# Side chain by side chain: a minibinder for HPr

The target is the phosphocarrier protein HPr from Actinomycetota.

Target sequence: MPSTTVTVGSSIGLHARPAALIAEAVAASGVPVTLALPGGEPVDAGSSLMIMTLGATFGTEVVVTSDDQPTLDKIVGMVASDLDA

Starting minibinder: SNNLTPEELEAALKEMKSLLREVIKYLEDFLKEDVDDPEVRDLAKFVIADLKNIIKKADTDKGIQNNVLKLIDATKSLHEFMKEAVAEARAAQ

Every structure and every shift in binding described here is computed, not measured.

## Facing the target's S48 and L49

The first step is D42→H + D50→F, on the binder's second helix. D42 only grazes the target's E24, while D50 hydrogen-bonds to its S47 and S48. Compared with the starting design, the pair produces far looser predicted binding. H42 gains a hydrogen bond to E24, but F50 merely rests against the target's S48 and L49. A phenyl ring cannot replace the aspartate's hydrogen bonds, which probably outweighs the gain.

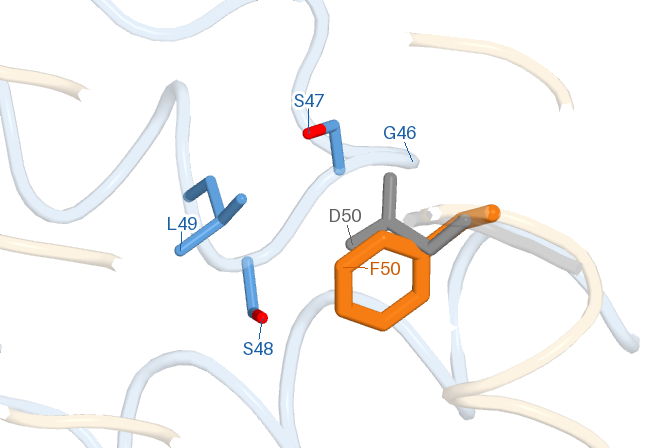
D50→F beside the target's G46 to L49, with the old side chain gray, the new one orange and target residues blue. In every panel, a dashed line is a polar contact in that particular model; the discussion ignores those that don't recur across predictions.

Next, I54→M + L71→F alters two binder residues touching the target's L49, with L71 also reaching its M50 and T53. The modelled complex seems more tightly bound, and this becomes the running best. Both new side chains keep the same partners, while binder L43 picks up target A20 and D50 loses its bond to target S47. A snugger hydrophobic fit is plausible, though neither change can be credited alone.

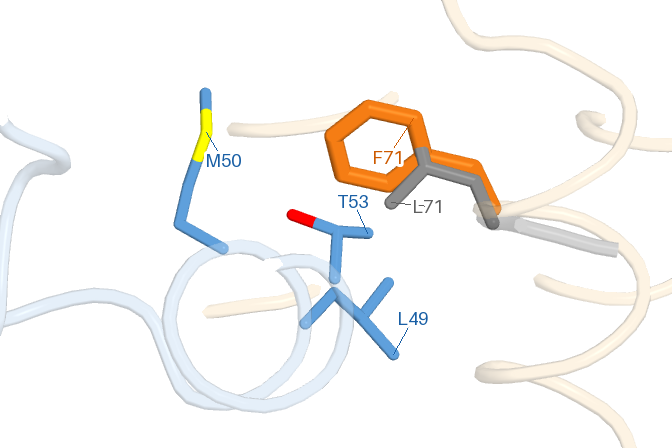
L71→F with the target's L49, M50 and T53.

## Along the binder's third helix

In A74→E + F81→W, the original alanine lies against the target's M52, and the phenylalanine against its A16, R17 and A20. Predicted affinity turns out far lower. Those contacts survive, and E74 even hydrogen-bonds to target H15, though binder L43 leaves target E24. Burying a charge beside methionine may be costly, as may the bulkier ring.

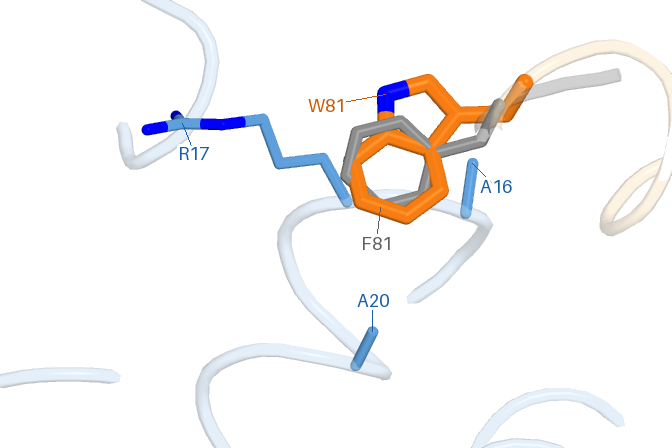
F81→W with the target's A16, R17 and A20.

V23→L + M54→I + F71→L + F81→L restores the two starting residues around target L49, removes the ring facing target A16, R17 and A20, and alters V23, which has no lasting contact. Against the running best, this produces looser predicted binding. Positions 54 and 71 keep their partners, but L81 loses A20, and binder L43 and F46 give up contacts along that same target helix. Thinner packing there may explain the drop.

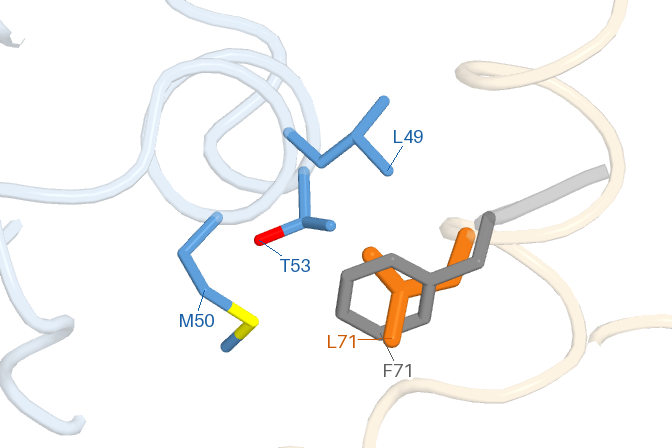
F71→L beside the target's L49, M50 and T53.

D42→N + F71→G neutralizes the acid near target E24 and deletes the ring covering target L49, M50 and T53. The modelled complex seems about as tightly bound, so the running best stays. N42 still only brushes E24, G71 hardly reaches T53, and binder N67 settles against T53. The contacts don't explain why losing the ring costs so little.

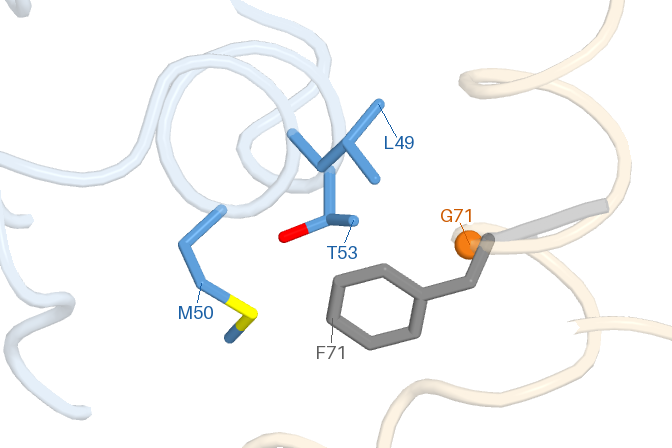
F71→G opposite the target's L49, M50 and T53.

The next step is D50→N + F71→T + T75→M + S77→V. D50 bonds to the side chain and backbone of target S48, F71 covers the L49 patch, and T75 and S77 skim the target. Computed affinity turns out far lower. M75 and V77 now meet target L49 and M52 respectively, but T71 keeps only L49, and N50 bonds only to backbone, at target G46 and S48. Since glycine was tolerated at 71, losing the carboxylate at 50 is a likelier cause.

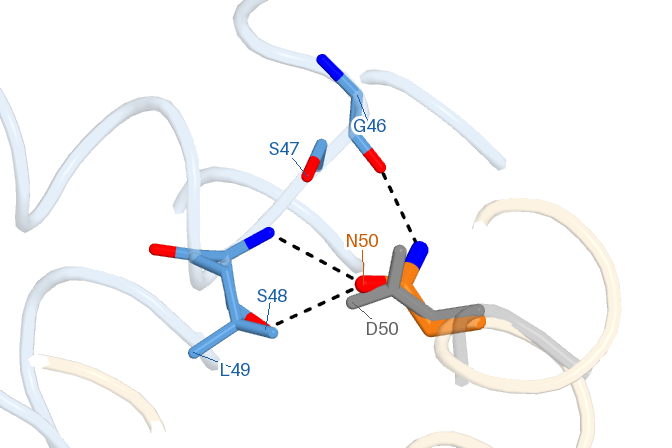
D50→N beside the target's G46, S47, S48 and L49.

## The target's E24 and its serine pair

D42→S + L71's return, written F71→L, revisits the acid beside target E24 and the ring over target L49, M50 and T53. The pair produces tighter predicted binding than the running best, and both changes are carried forward. S42 hydrogen-bonds to E24, L71 keeps the ring's partners, and binder N67 gains T53. Replacing like-charge repulsion with a hydrogen bond probably helps, although the leucine may contribute too.

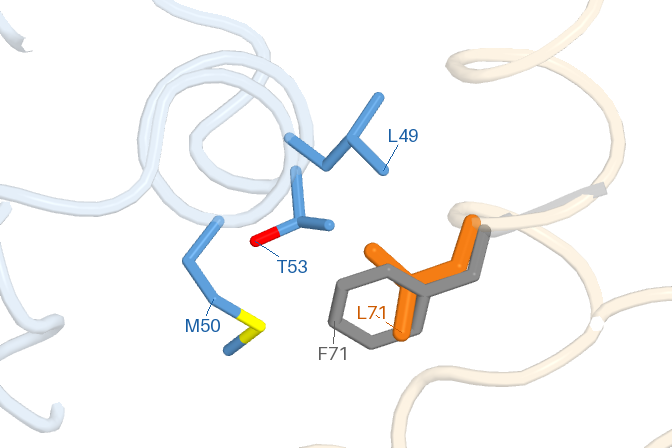
F71→L against the target's L49, M50 and T53.

F46→W + D50→Y + K70→Y + A74→D spans two binder helices. On the target, F46 covers A23, E24 and A27, D50 bonds to S48, K70 touches T53 and A74 touches M52. The modelled complex seems far more loosely bound. No reliable pose emerges, so new contacts cannot be read. Crowding by larger rings, lost serine bonds and a charge beside M52 are all possible causes.

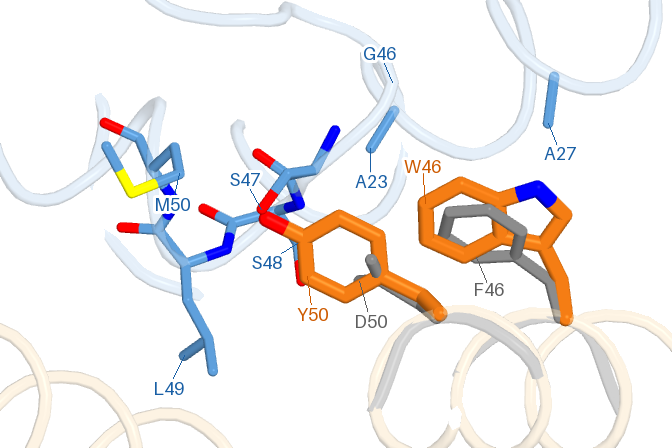
F46→W + D50→Y laid onto the earlier design's pose, near the target's A23, A27 and G46 to M50.

D50→S + N67→D changes the binder's partners for target S48 and T53. Predicted affinity turns out lower. D67 still leans on T53, but S50 has only a glancing contact with target G46. Serine appears too short to make the aspartate's hydrogen bonds.

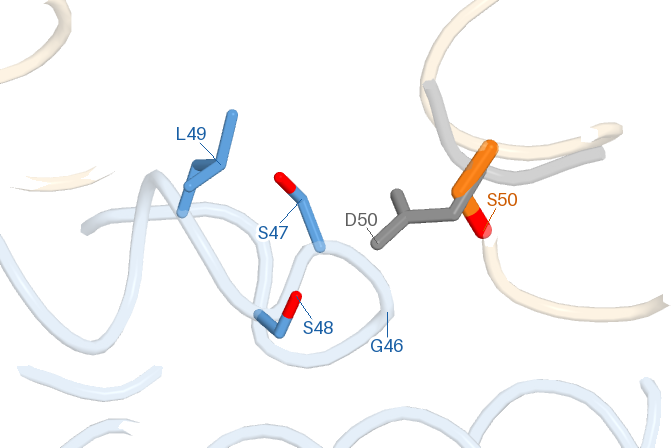
D50→S with the target's G46 to L49.

In D50→E + K62→P + L71→I + F81→Y, K62 has no stable target contact, while D50 holds the target's S48, L71 its L49 patch, and F81 its A16 and R17. The set produces roughly equivalent predicted binding and is not kept. E50 hydrogen-bonds to target S47, S48 and the L49 backbone, and Y81 to R17, but I71 retains only target M50. Polar gains may offset lost packing, and a longer acid seems acceptable at 50.

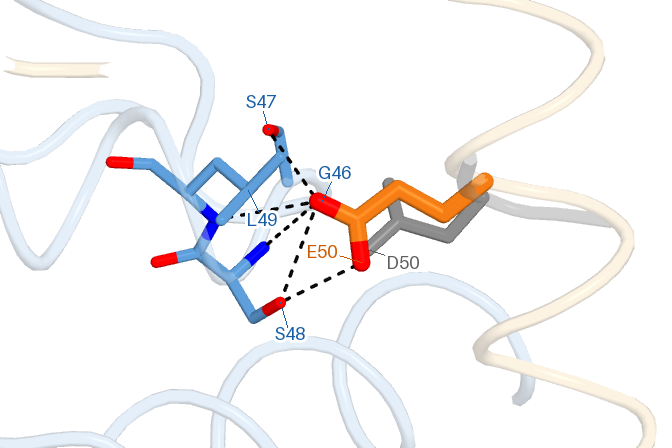
D50→E with the target's G46, S47, S48 and L49.

F46→H + D50→S + M54→V + K70→H replaces the residues that meet, in order, the target's A23, E24 and A27, its S48, its L49 and M50, and its T53. The predicted complex seems far more loosely bound. H46 keeps only E24, and the other three scarcely reach the target. The loss likely reflects several contacts weakening at once.

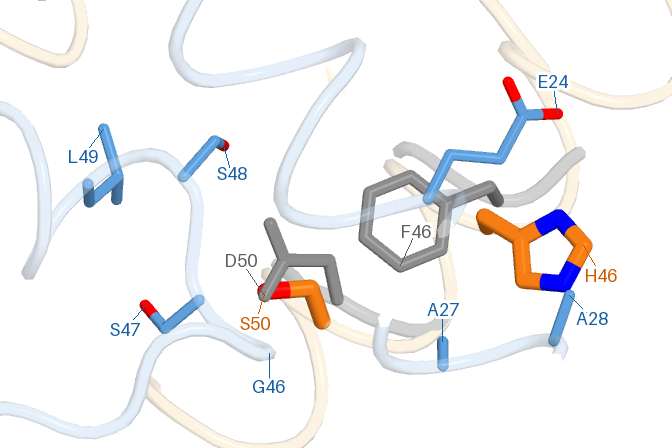
F46→H + D50→S near the target's E24, A27, A28 and G46 to L49.

## Beside the target's M52 and R17

I64→F + A74→I enlarges a binder residue with no persistent contact and the alanine on target M52. Computed affinity turns out lower. F64 brushes target M50 and I74 meets M52 and T53, but binder L78 loses target L49 and F81 loses target A16. The branched side chain at 74 may prop the third helix away from the surface.

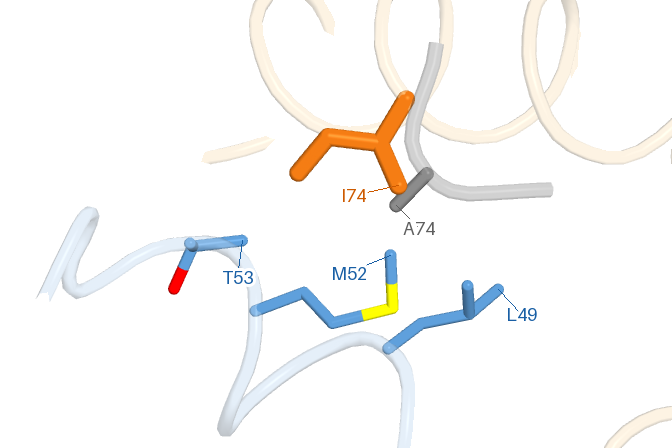
A74→I among the target's L49, M52 and T53.

A12→L + S42→D + M54→I + F81→Y follows. A12 has no regular target partner, while S42 bonds to the target's E24, M54 touches its L49 and M50, and F81 its A16 and R17. Relative to the running best, these produce looser predicted binding. D42 loses the hydrogen bond, I54 loses M50 and Y81 loses R17. A new salt bridge from binder E39 to target R17 apparently cannot compensate.

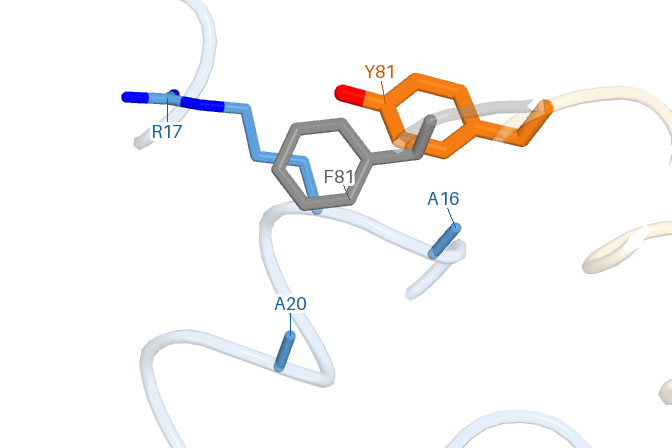
F81→Y beside the target's A16, R17 and A20.

## Around the target's L49, M50 and T53

In L20→E + L51→F + G63→Q + D73→P, L51 sits against target L49, L20 just reaches it, G63 skims target M50, and D73 makes no lasting contact. The modelled complex seems more tightly bound, and all four changes join the running best. E20 and F51 both press on L49, while P73 stays clear of the target. Q63 lies against target E41 and M50 and hydrogen-bonds to E41 and the P42 backbone. Reaching this loop is a plausible source of the gain, though no variant isolates it.

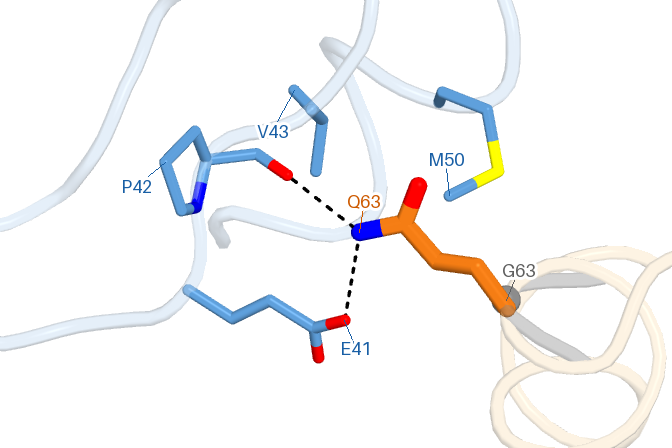
G63→Q with the target's E41, P42, V43 and M50.

K25→E + S42→D + L71→I + F81→Y alters a lysine without a steady contact, along with the binder's partners for target E24, the L49 patch, and A16 and R17. Predicted affinity turns out essentially unchanged, and the running best stands. D42 gives up the E24 bond and I71 loses target T53, while Y81 hydrogen-bonds to R17. These effects may cancel.

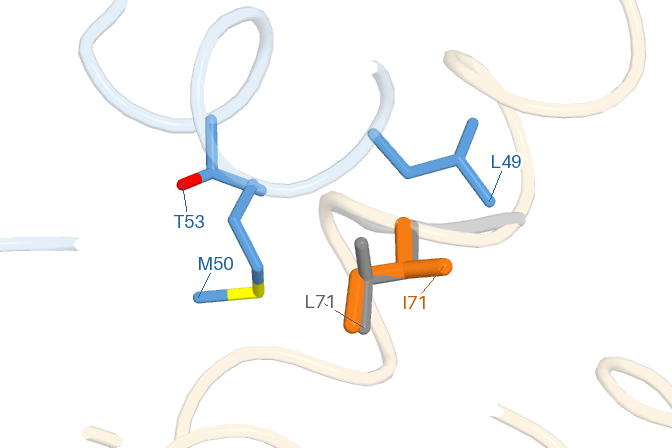
L71→I against the target's L49, M50 and T53.

L43→A + D50→Y trims a leucine resting on target A20 and E24 and replaces the aspartate bonded to target S48. Compared with the running best, this produces far looser predicted binding. The binder cannot be placed with confidence, so its contacts are unknown. The result fits the other aromatic changes at 50, although lost leucine packing could also matter.

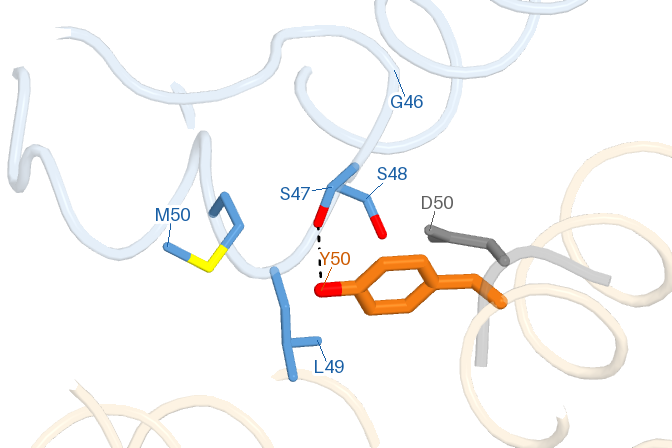
D50→Y near the target's G46 to M50.

N67→Q + T75→N changes a residue lying on target T53 and one that grazes target L49. The modelled complex seems about as tightly bound, and neither change is kept. Q67 holds on to T53 and N75 meets L49, but binder Q63 loses its bond to target E41, perhaps an even trade.

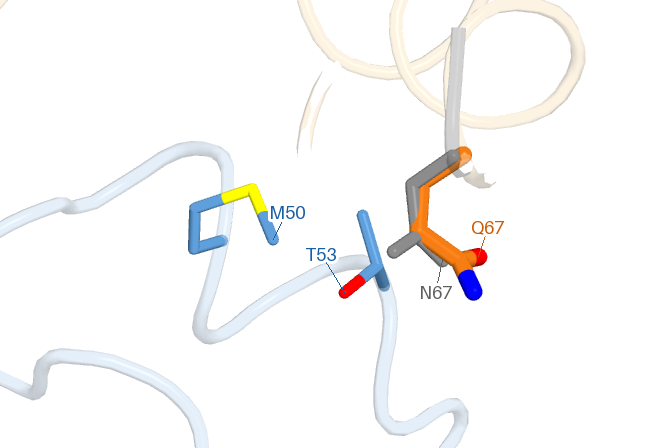
N67→Q beside the target's M50 and T53.

## The whole interface

The overall best design carries L20→E + D42→S + L51→F + I54→M + G63→Q + D73→P. It has a confidently modelled interface and is predicted to bind far more tightly than the start.

Its sequence: SNNLTPEELEAALKEMKSLEREVIKYLEDFLKEDVDDPEVRSLAKFVIADFKNMIKKADTDKQIQNNVLKLIPATKSLHEFMKEAVAEARAAQ

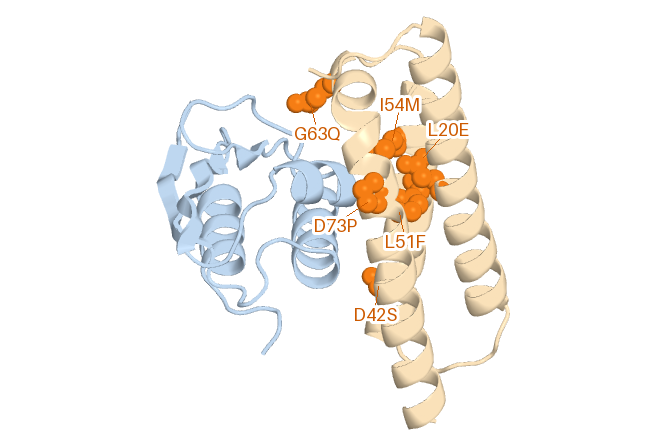
The final complex, with the target pale blue, the binder pale orange and side chains that differ from the start as orange spheres.

Because every step combines changes, what HPr wants at each position is an inference. The predictions most consistently favor a carboxylate at binder position 50, hydrogen-bonded to target S48. Aspartate serves and glutamate is tolerated, while every variant with a neutral residue there fares worse.

Around that polar anchor, they favor hydrophobic cover for the target's L49 and M50, supplied by binder F51, M54, L71 and L78, with considerable freedom at 71. Binder L43, F46 and F81 lay nonpolar side chains along the target helix from A16 to A27, and tyrosine can be tolerated at 81. At the edges, the favored designs have neutral hydrogen-bonding residues: serine at 42 for target E24, and glutamine at 63 for the target's E41 loop.

The predictions argue against losing the acid at 50, putting bulk or charge in place of the small A74 beside target M52, and trimming the side chains at 43, 46 or 54.